Scientist: The target is a DUF2284 domain-containing protein from Bacteroidales: MKFTYQVQDFTVTVSTEEYIRRFSNSECFIKYCKECRNYGKVWVCPPFSHDTMAELRQYARVLLVATKITPDGKKIPFSEVNRFFRPERLRIEKRLRDMEMTYGGKAFAYAGSCLYCPEGTCSRLDNQPCRHPELVRPSLESYGLDLGKTASELFGFPLLWSNDGYLPEYLTLICGLFHNGKMDC

The starting minibinder is: GLIIEPMETGRSKDGLQVNRGTRTFDIDLDKSPEEIEKDLQKAHKKTDKVLDKSIEIQINLIQ

The two are predicted to dock like this:
Amino acid sequence: MKFTYQVQDFTVTVSTEEYIRRFSNSECFIKYCKECRNYGKVWVCPPFSHDTMAELRQYARVLLVATKITPDGKKIPFSEVNRFFRPERLRIEKRLRDMEMTYGGKAFAYAGSCLYCPEGTCSRLDNQPCRHPELVRPSLESYGLDLGKTASELFGFPLLWSNDGYLPEYLTLICGLFHNGKMDC
Amino acid sequence: GLIIEPMETGRSKDGLQVNRGTRTFDIDLDKSPEEIEKDLQKAHKKTDKVLDKSIEIQINLIQ
């Protein structure tokens, strides 16, 4: 069965101070994260042992990437989403890690399950370091940043949710790179 | 097929810089997940250069 979809990549840059001030709500997001099955079980989810906001404030700016995926006319069961969603997640995450390597900073992954270990096998369960520290990055949501507000206010289109077992009109993935600009020009 | 529109770059008063490129992909859901992933990696190769340039512009312009 053939399936057609469109992909649009949007970028925006804001200062770190502004992004934290407008979009951080760690108290509210920690409450919901504690109810999530991954809390304390995977390295990319809370609780974190360090001050996440102090970490972010080392960087002057954040570059945000929203990837909007729009299926073409067909209702597709939500169970099919991973067949194209995973490659799209890997695509942008790799590009941001490459930019992290070239320019410095800290890349942030899309929200969702870690892509680099089999489900249920994160080394956090055995209190061991992440097996893939070069690849794995936390999500903005895991740091308490509001992705719904980010989408609406900075990108101009709200996040949509599946409520009927089918893909919504479009899916949105948001990730980013905190950075201090080009070094030593 | 792949359809590429020119990406837009610029600044707004909120620091927003929106780069937009539309790419259309036809995938065969009867293929294995690994085959779909390889097909998409090939299809994105050219258009990802445009995204990379947009990111680099933003990193360099906001010093």

Colleague: All structures and effects here are computed rather than measured, resting on how a model rates each predicted interface.

Scientist: What does F25Y do, in the binder's third strand?

Colleague: F25 pairs its backbone with target Y5 and rests against Y5 and V7. Predicted binding is much stronger with tyrosine, and this variant becomes the parent. Y25 keeps the same contacts, while binder E37 and H44 pick up target L90 and P87, respectively. The local contacts don't explain so large a gain.

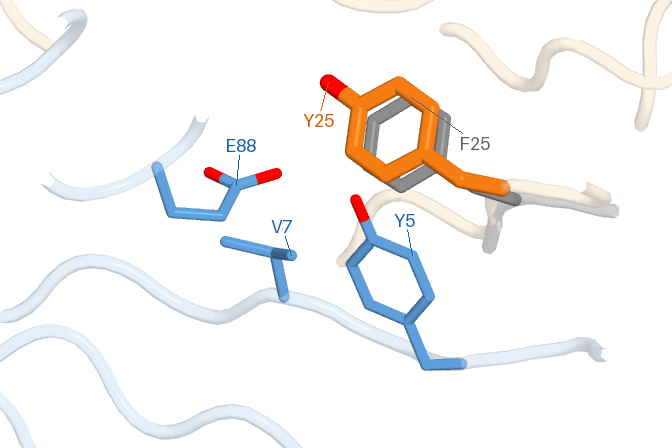
F25Y beside target Y5, V7 and E88, with the old side chain gray, the new one orange and target residues blue. Only one of the repeated predictions is pictured each time, with dashes for its possible hydrogen bonds; the discussion ignores those that don't recur across predictions.

Scientist: And D26T, next door?

Colleague: D26 hydrogen-bonds to target T4. The change leaves predicted binding about level, so the parent stays. Threonine preserves that bond and adds contact with target K2, suggesting that a hydroxyl can stand in for the carboxylate.

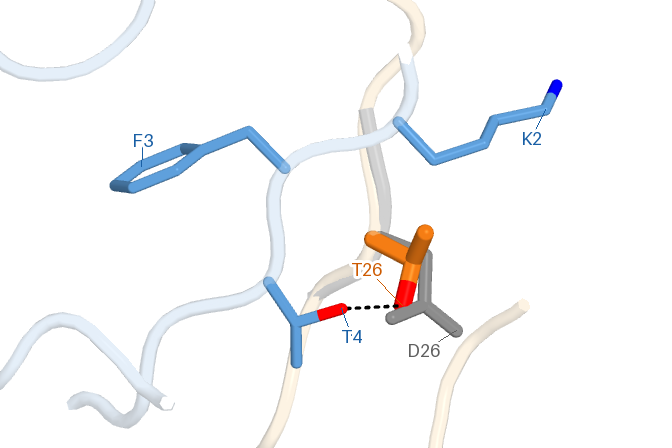
D26T with target K2, F3 and T4.

Scientist: What about P33F, early in the binder's helix?

Colleague: P33 only grazes target R83. Phenylalanine is predicted to destabilize the complex greatly and is dropped. Its ring lies against target N82, R83 and R86, but binder L29 loses its packing with target M1 and its hydrogen bond to R83. The added bulk may displace that neighboring loop.

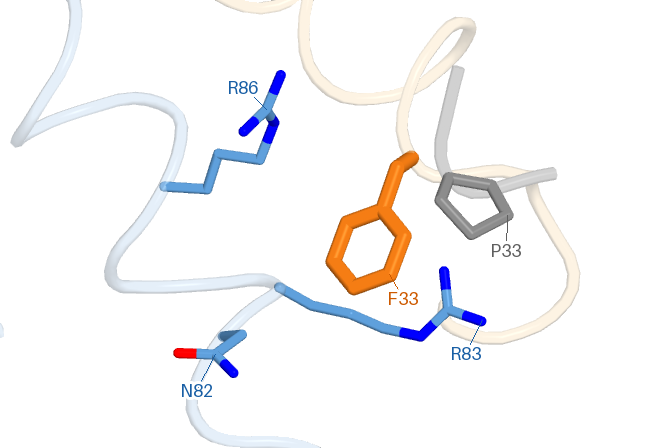
P33F with target N82, R83 and R86.

Scientist: How does P6L fare?

Colleague: P6 sits in a binder loop, in faint contact with target Q8 and F10. Predicted binding is far weaker, so proline stays. The variant has no reliable modelled placement from which to read contacts. Proline's rigidity possibly holds the loop in shape.

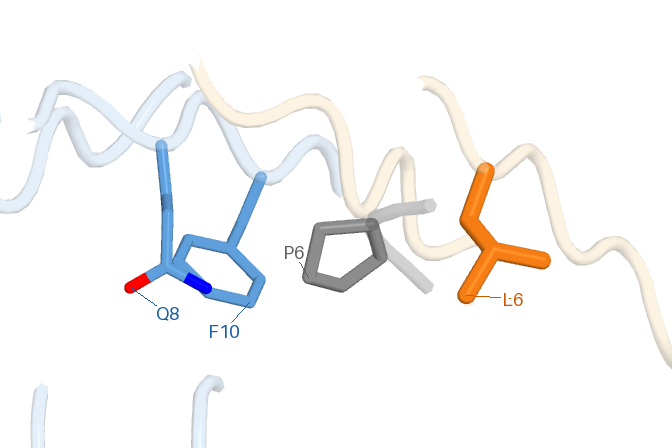
The site of P6L, near target Q8 and F10.

Scientist: Back on the third strand, what happens with Y25E?

Colleague: Y25 lies across target Y5 and V7 and pairs with the Y5 backbone. Glutamate is predicted to destabilize the complex severely, and tyrosine is retained. The pairing survives, but the V7 contact goes, and binder R23 trades its salt bridge with target D9 for one with E88. An aromatic ring probably covers this patch better than a charged chain.

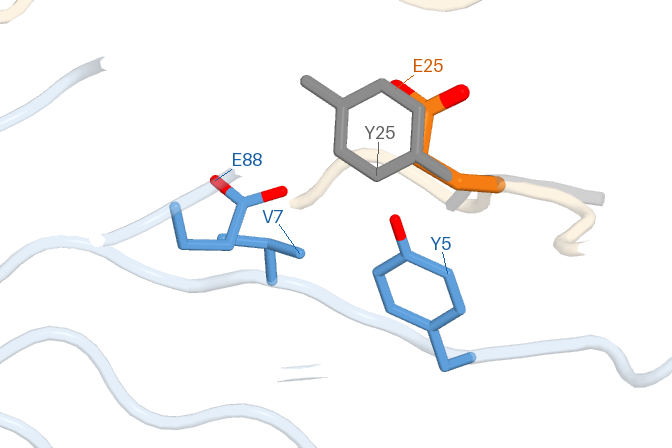
Y25E with target Y5, V7 and E88.

Scientist: And L29V, in the loop after that strand?

Colleague: L29 nestles among target M1, F3 and R83, with its backbone hydrogen-bonded to M1 and R83. With valine, predicted binding is much weaker, so leucine remains. The resulting arrangement is too uncertain to interpret, though a shorter, beta-branched side chain may be unable to span those residues.

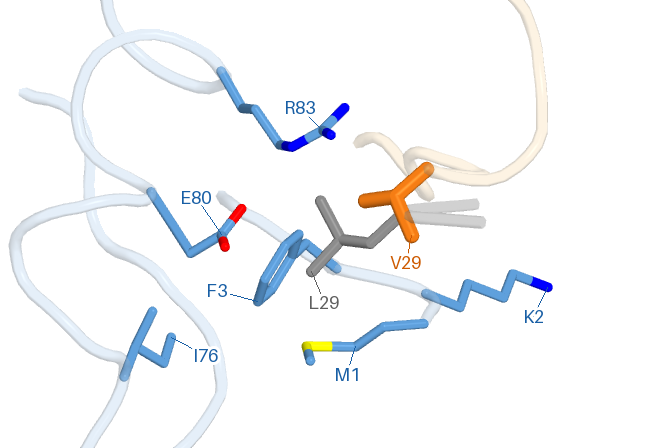
The site of L29V, with target M1, K2, F3, I76, E80 and R83.

Scientist: What does S12N do, in the binder's second strand?

Colleague: S12 has no consistent contact with the target. Asparagine is predicted to stabilize the complex greatly and joins F25Y in the parent. It hydrogen-bonds to the backbone of target L154, probably because the amide reaches farther than a hydroxyl. Binder D14 also gains a salt bridge with target R22, and binder N19 pairs with the backbone of target T11.

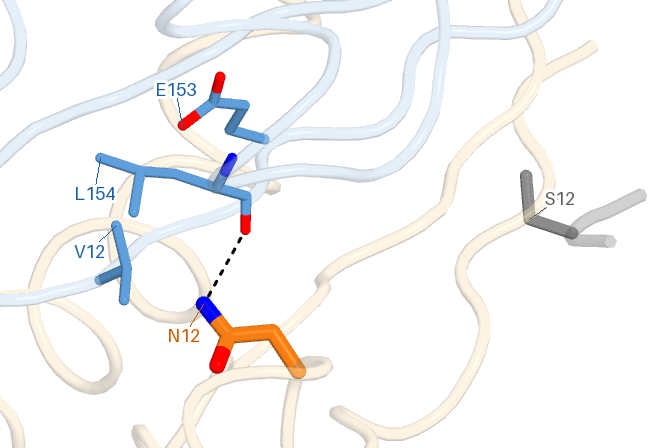
S12N with target V12, E153 and L154, the old binder overlaid on the new pose.

Scientist: How about D52E, on the helix?

Colleague: D52 forms a salt bridge with target R95 and touches M99. Predicted binding hardly moves, and the parent is kept. Glutamate still bridges to R95 and now leans on it instead of M99, so either length seems able to deliver the charge.

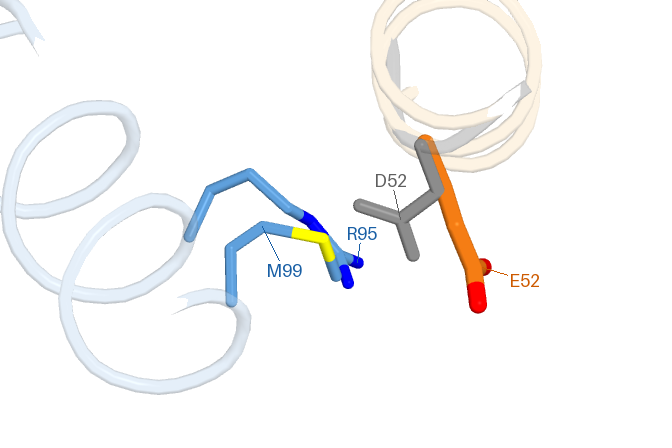
D52E with target R95 and M99.

Scientist: And Q58S, farther along the helix?

Colleague: Q58 hydrogen-bonds to target T11 and T13 and fits against T11, V12 and L63. Predicted binding is weaker with serine, which is not adopted. It makes hydrogen bonds to V12 and T13 but no longer packs against V12 or L63. Glutamine's length probably lets it bond and fill space at once.

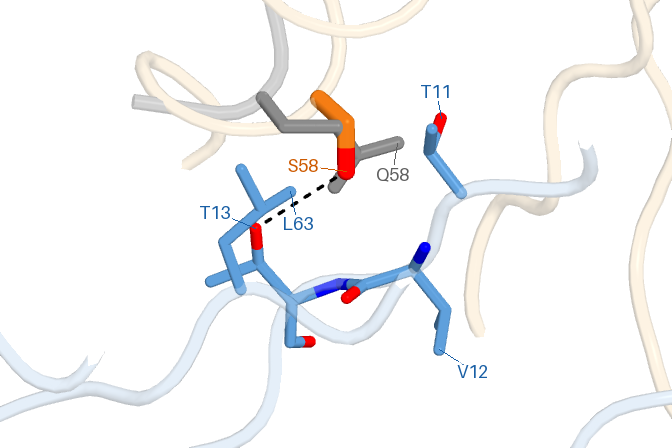
Q58S with target T11, V12, T13 and L63.

Scientist: What comes of R20K, on the third strand?

Colleague: R20 lies along target Q8 and F10. The variant is predicted to bind about as well as the parent, which stays. Lysine keeps only the F10 contact, suggesting that arginine's charged tip offers nothing special here.

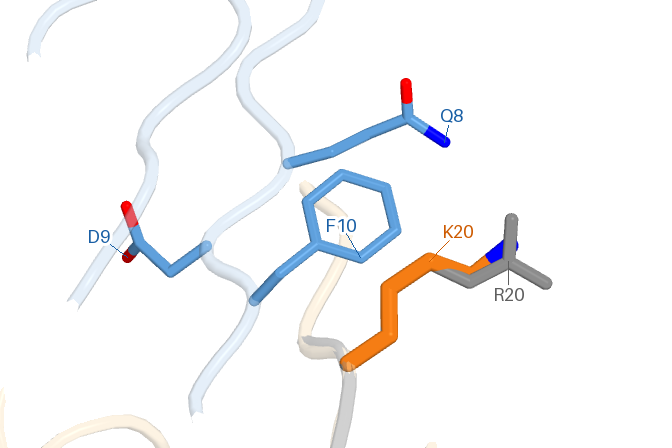
R20K with target Q8, D9 and F10.

Scientist: And G21H, beside it?

Colleague: G21 pairs backbone to backbone with target D9. Histidine is predicted neither to stabilize nor to destabilize the complex appreciably, so it isn't carried forward. The pairing persists and the ring finds no target partner, so this position seems to contribute through its backbone.

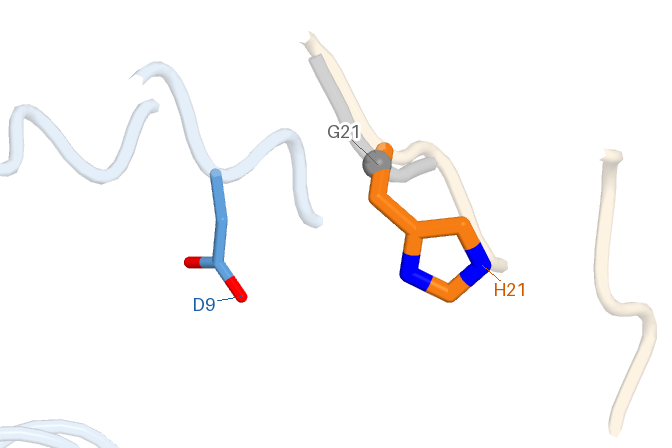
G21H with target D9.

Scientist: What does I55L do, on the helix?

Colleague: I55 sits against target L63 and M99. Predicted binding is essentially unchanged, as is the parent. Leucine holds both contacts and also reaches target R95. This hydrophobic patch apparently accepts either branching pattern at the same size.

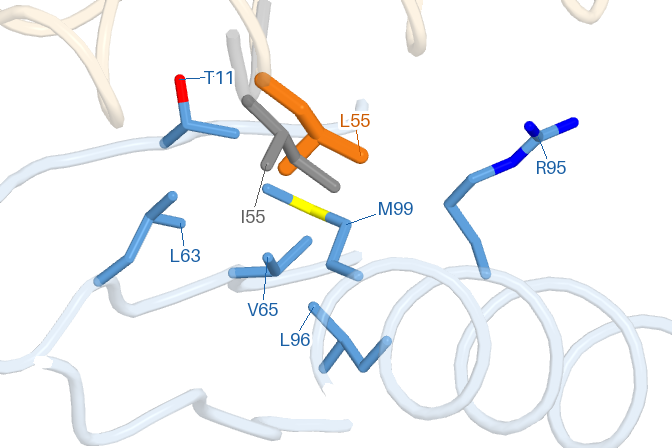
I55L with target T11, L63, V65, R95, L96 and M99.

Scientist: Returning to the strand, what about D26S?

Colleague: In the current parent, D26 touches target K2 and T4, with a salt bridge to the first and a hydrogen bond to the second. Serine gives similar predicted binding, and aspartate stays. Only the T4 bond remains, so the salt bridge looks dispensable, consistent with the threonine variant.

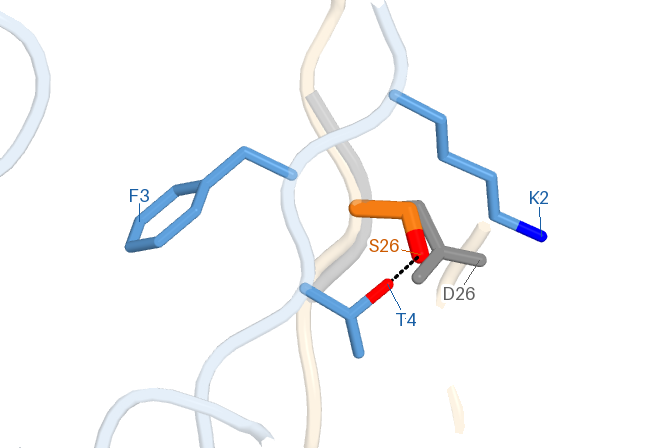
D26S with target K2, F3 and T4.

Scientist: How does I55Y compare?

Colleague: The parent still has isoleucine against target L63 and M99. Tyrosine is predicted to destabilize the complex and is set aside. It hydrogen-bonds to target D9 and touches T11, V65, I92, R95 and M99, but leaves L63. Binder D48 and L51 also lose their packing with target R95, so the large ring may crowd its helical neighbors.

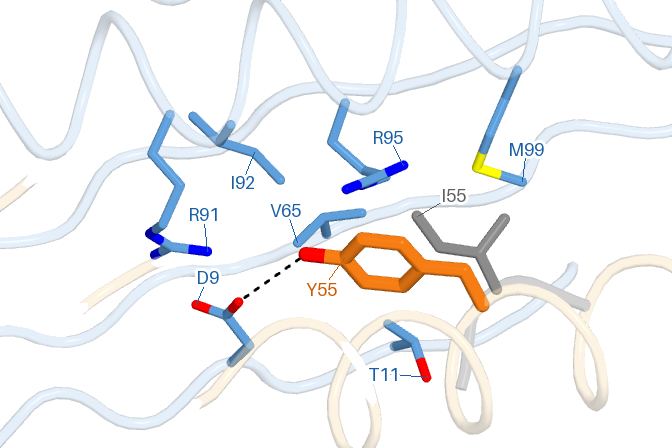
I55Y with target D9, T11, V65, R91, I92, R95 and M99.

Scientist: And R23Y, on the third strand?

Colleague: R23 pairs with the backbone of target V7 and forms a salt bridge with D9, close to the target's positively charged R91. Predicted binding is stronger with tyrosine, which enters the parent. It keeps the pairing, packs against V7 and D9, and hydrogen-bonds to D9. Added packing and relief from charge repulsion probably outweigh the lost salt bridge.

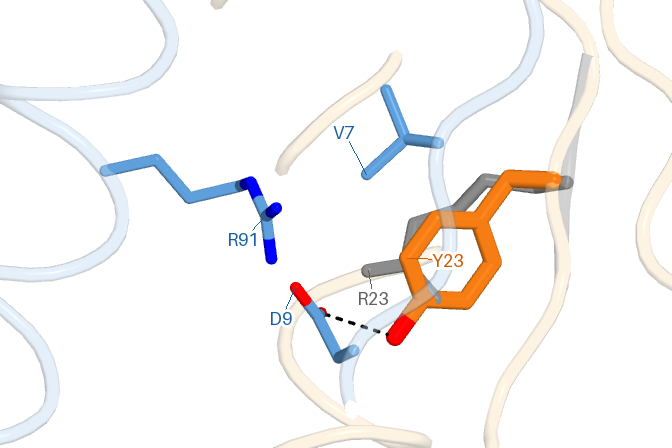
R23Y with target V7, D9 and R91.

Scientist: What happens with D30K, in the loop before the helix?

Colleague: D30 hydrogen-bonds to the backbone of target M1. Reversing the charge makes little difference to predicted binding, so the parent stands. Lysine rests against M1 without that bond, which suggests the bond contributes little.

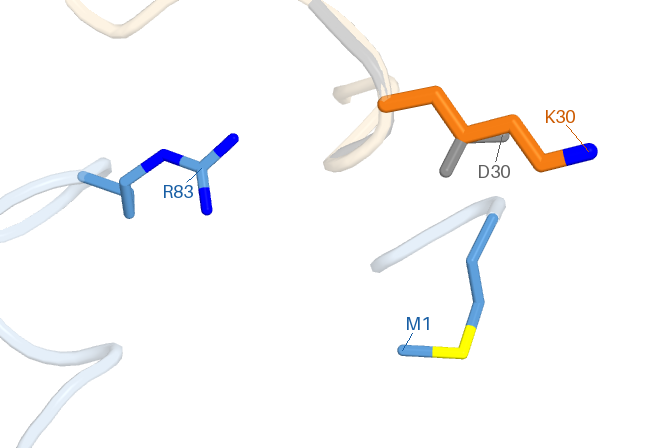
D30K with target M1 and R83.

Scientist: And D30M?

Colleague: It replaces the same aspartate bonded to target M1. Again predicted binding holds steady, and the change is not kept. Methionine merely brushes M1, so this position appears tolerant of quite different chemistry.

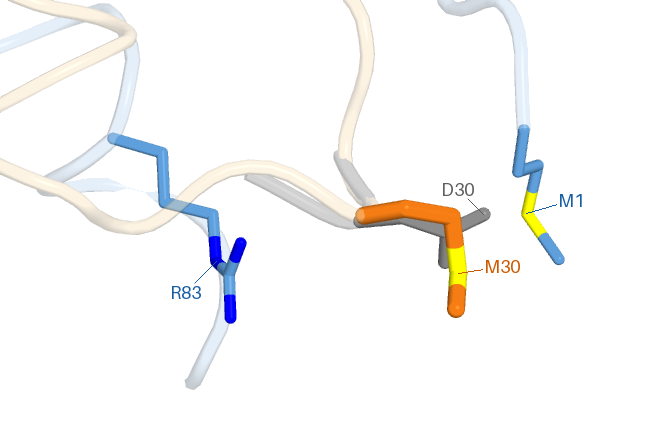
D30M with target M1 and R83.

Scientist: Which design comes out best overall?

Colleague: F25Y+S12N+R23Y, with far stronger predicted binding than the start: GLIIEPMETGRNKDGLQVNRGTYTYDIDLDKSPEEIEKDLQKAHKKTDKVLDKSIEIQINLIQ

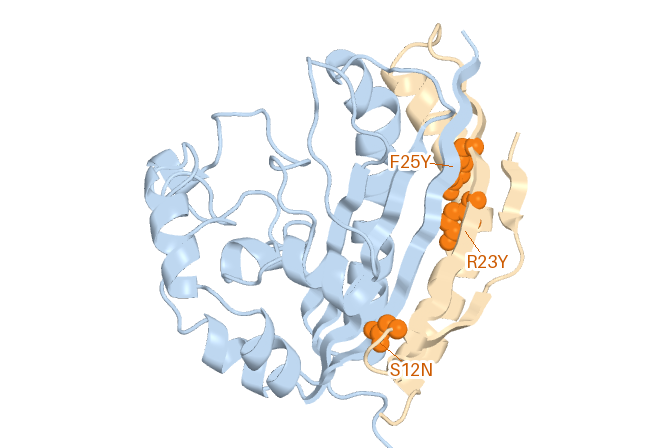
The final complex, with the target pale blue, the binder pale orange and side chains that differ from the start as orange spheres.

Scientist: So what does this target want from a binder?

Colleague: The predictions favor a binder strand paired along the target backbone from M1 to T11, with tyrosines at binder positions 23 and 25 covering target Y5, V7 and D9. They also favor asparagine at 12 to reach the backbone of target L154, and leucine at 29 against target M1, F3 and R83. On the binder helix, they prefer a medium aliphatic side chain at 55 for target L63 and M99, and glutamine at 58 for target T11 through T13. Either acidic residue at 52 pairs with target R95.

Binder positions 20, 21, 26 and 30 tolerate the changes tried. The predictions argue against glutamate at 25, arginine at 23 near target R91, bulky rings at 33 or 55, shorter side chains at 29 or 58, and leucine in place of proline at 6.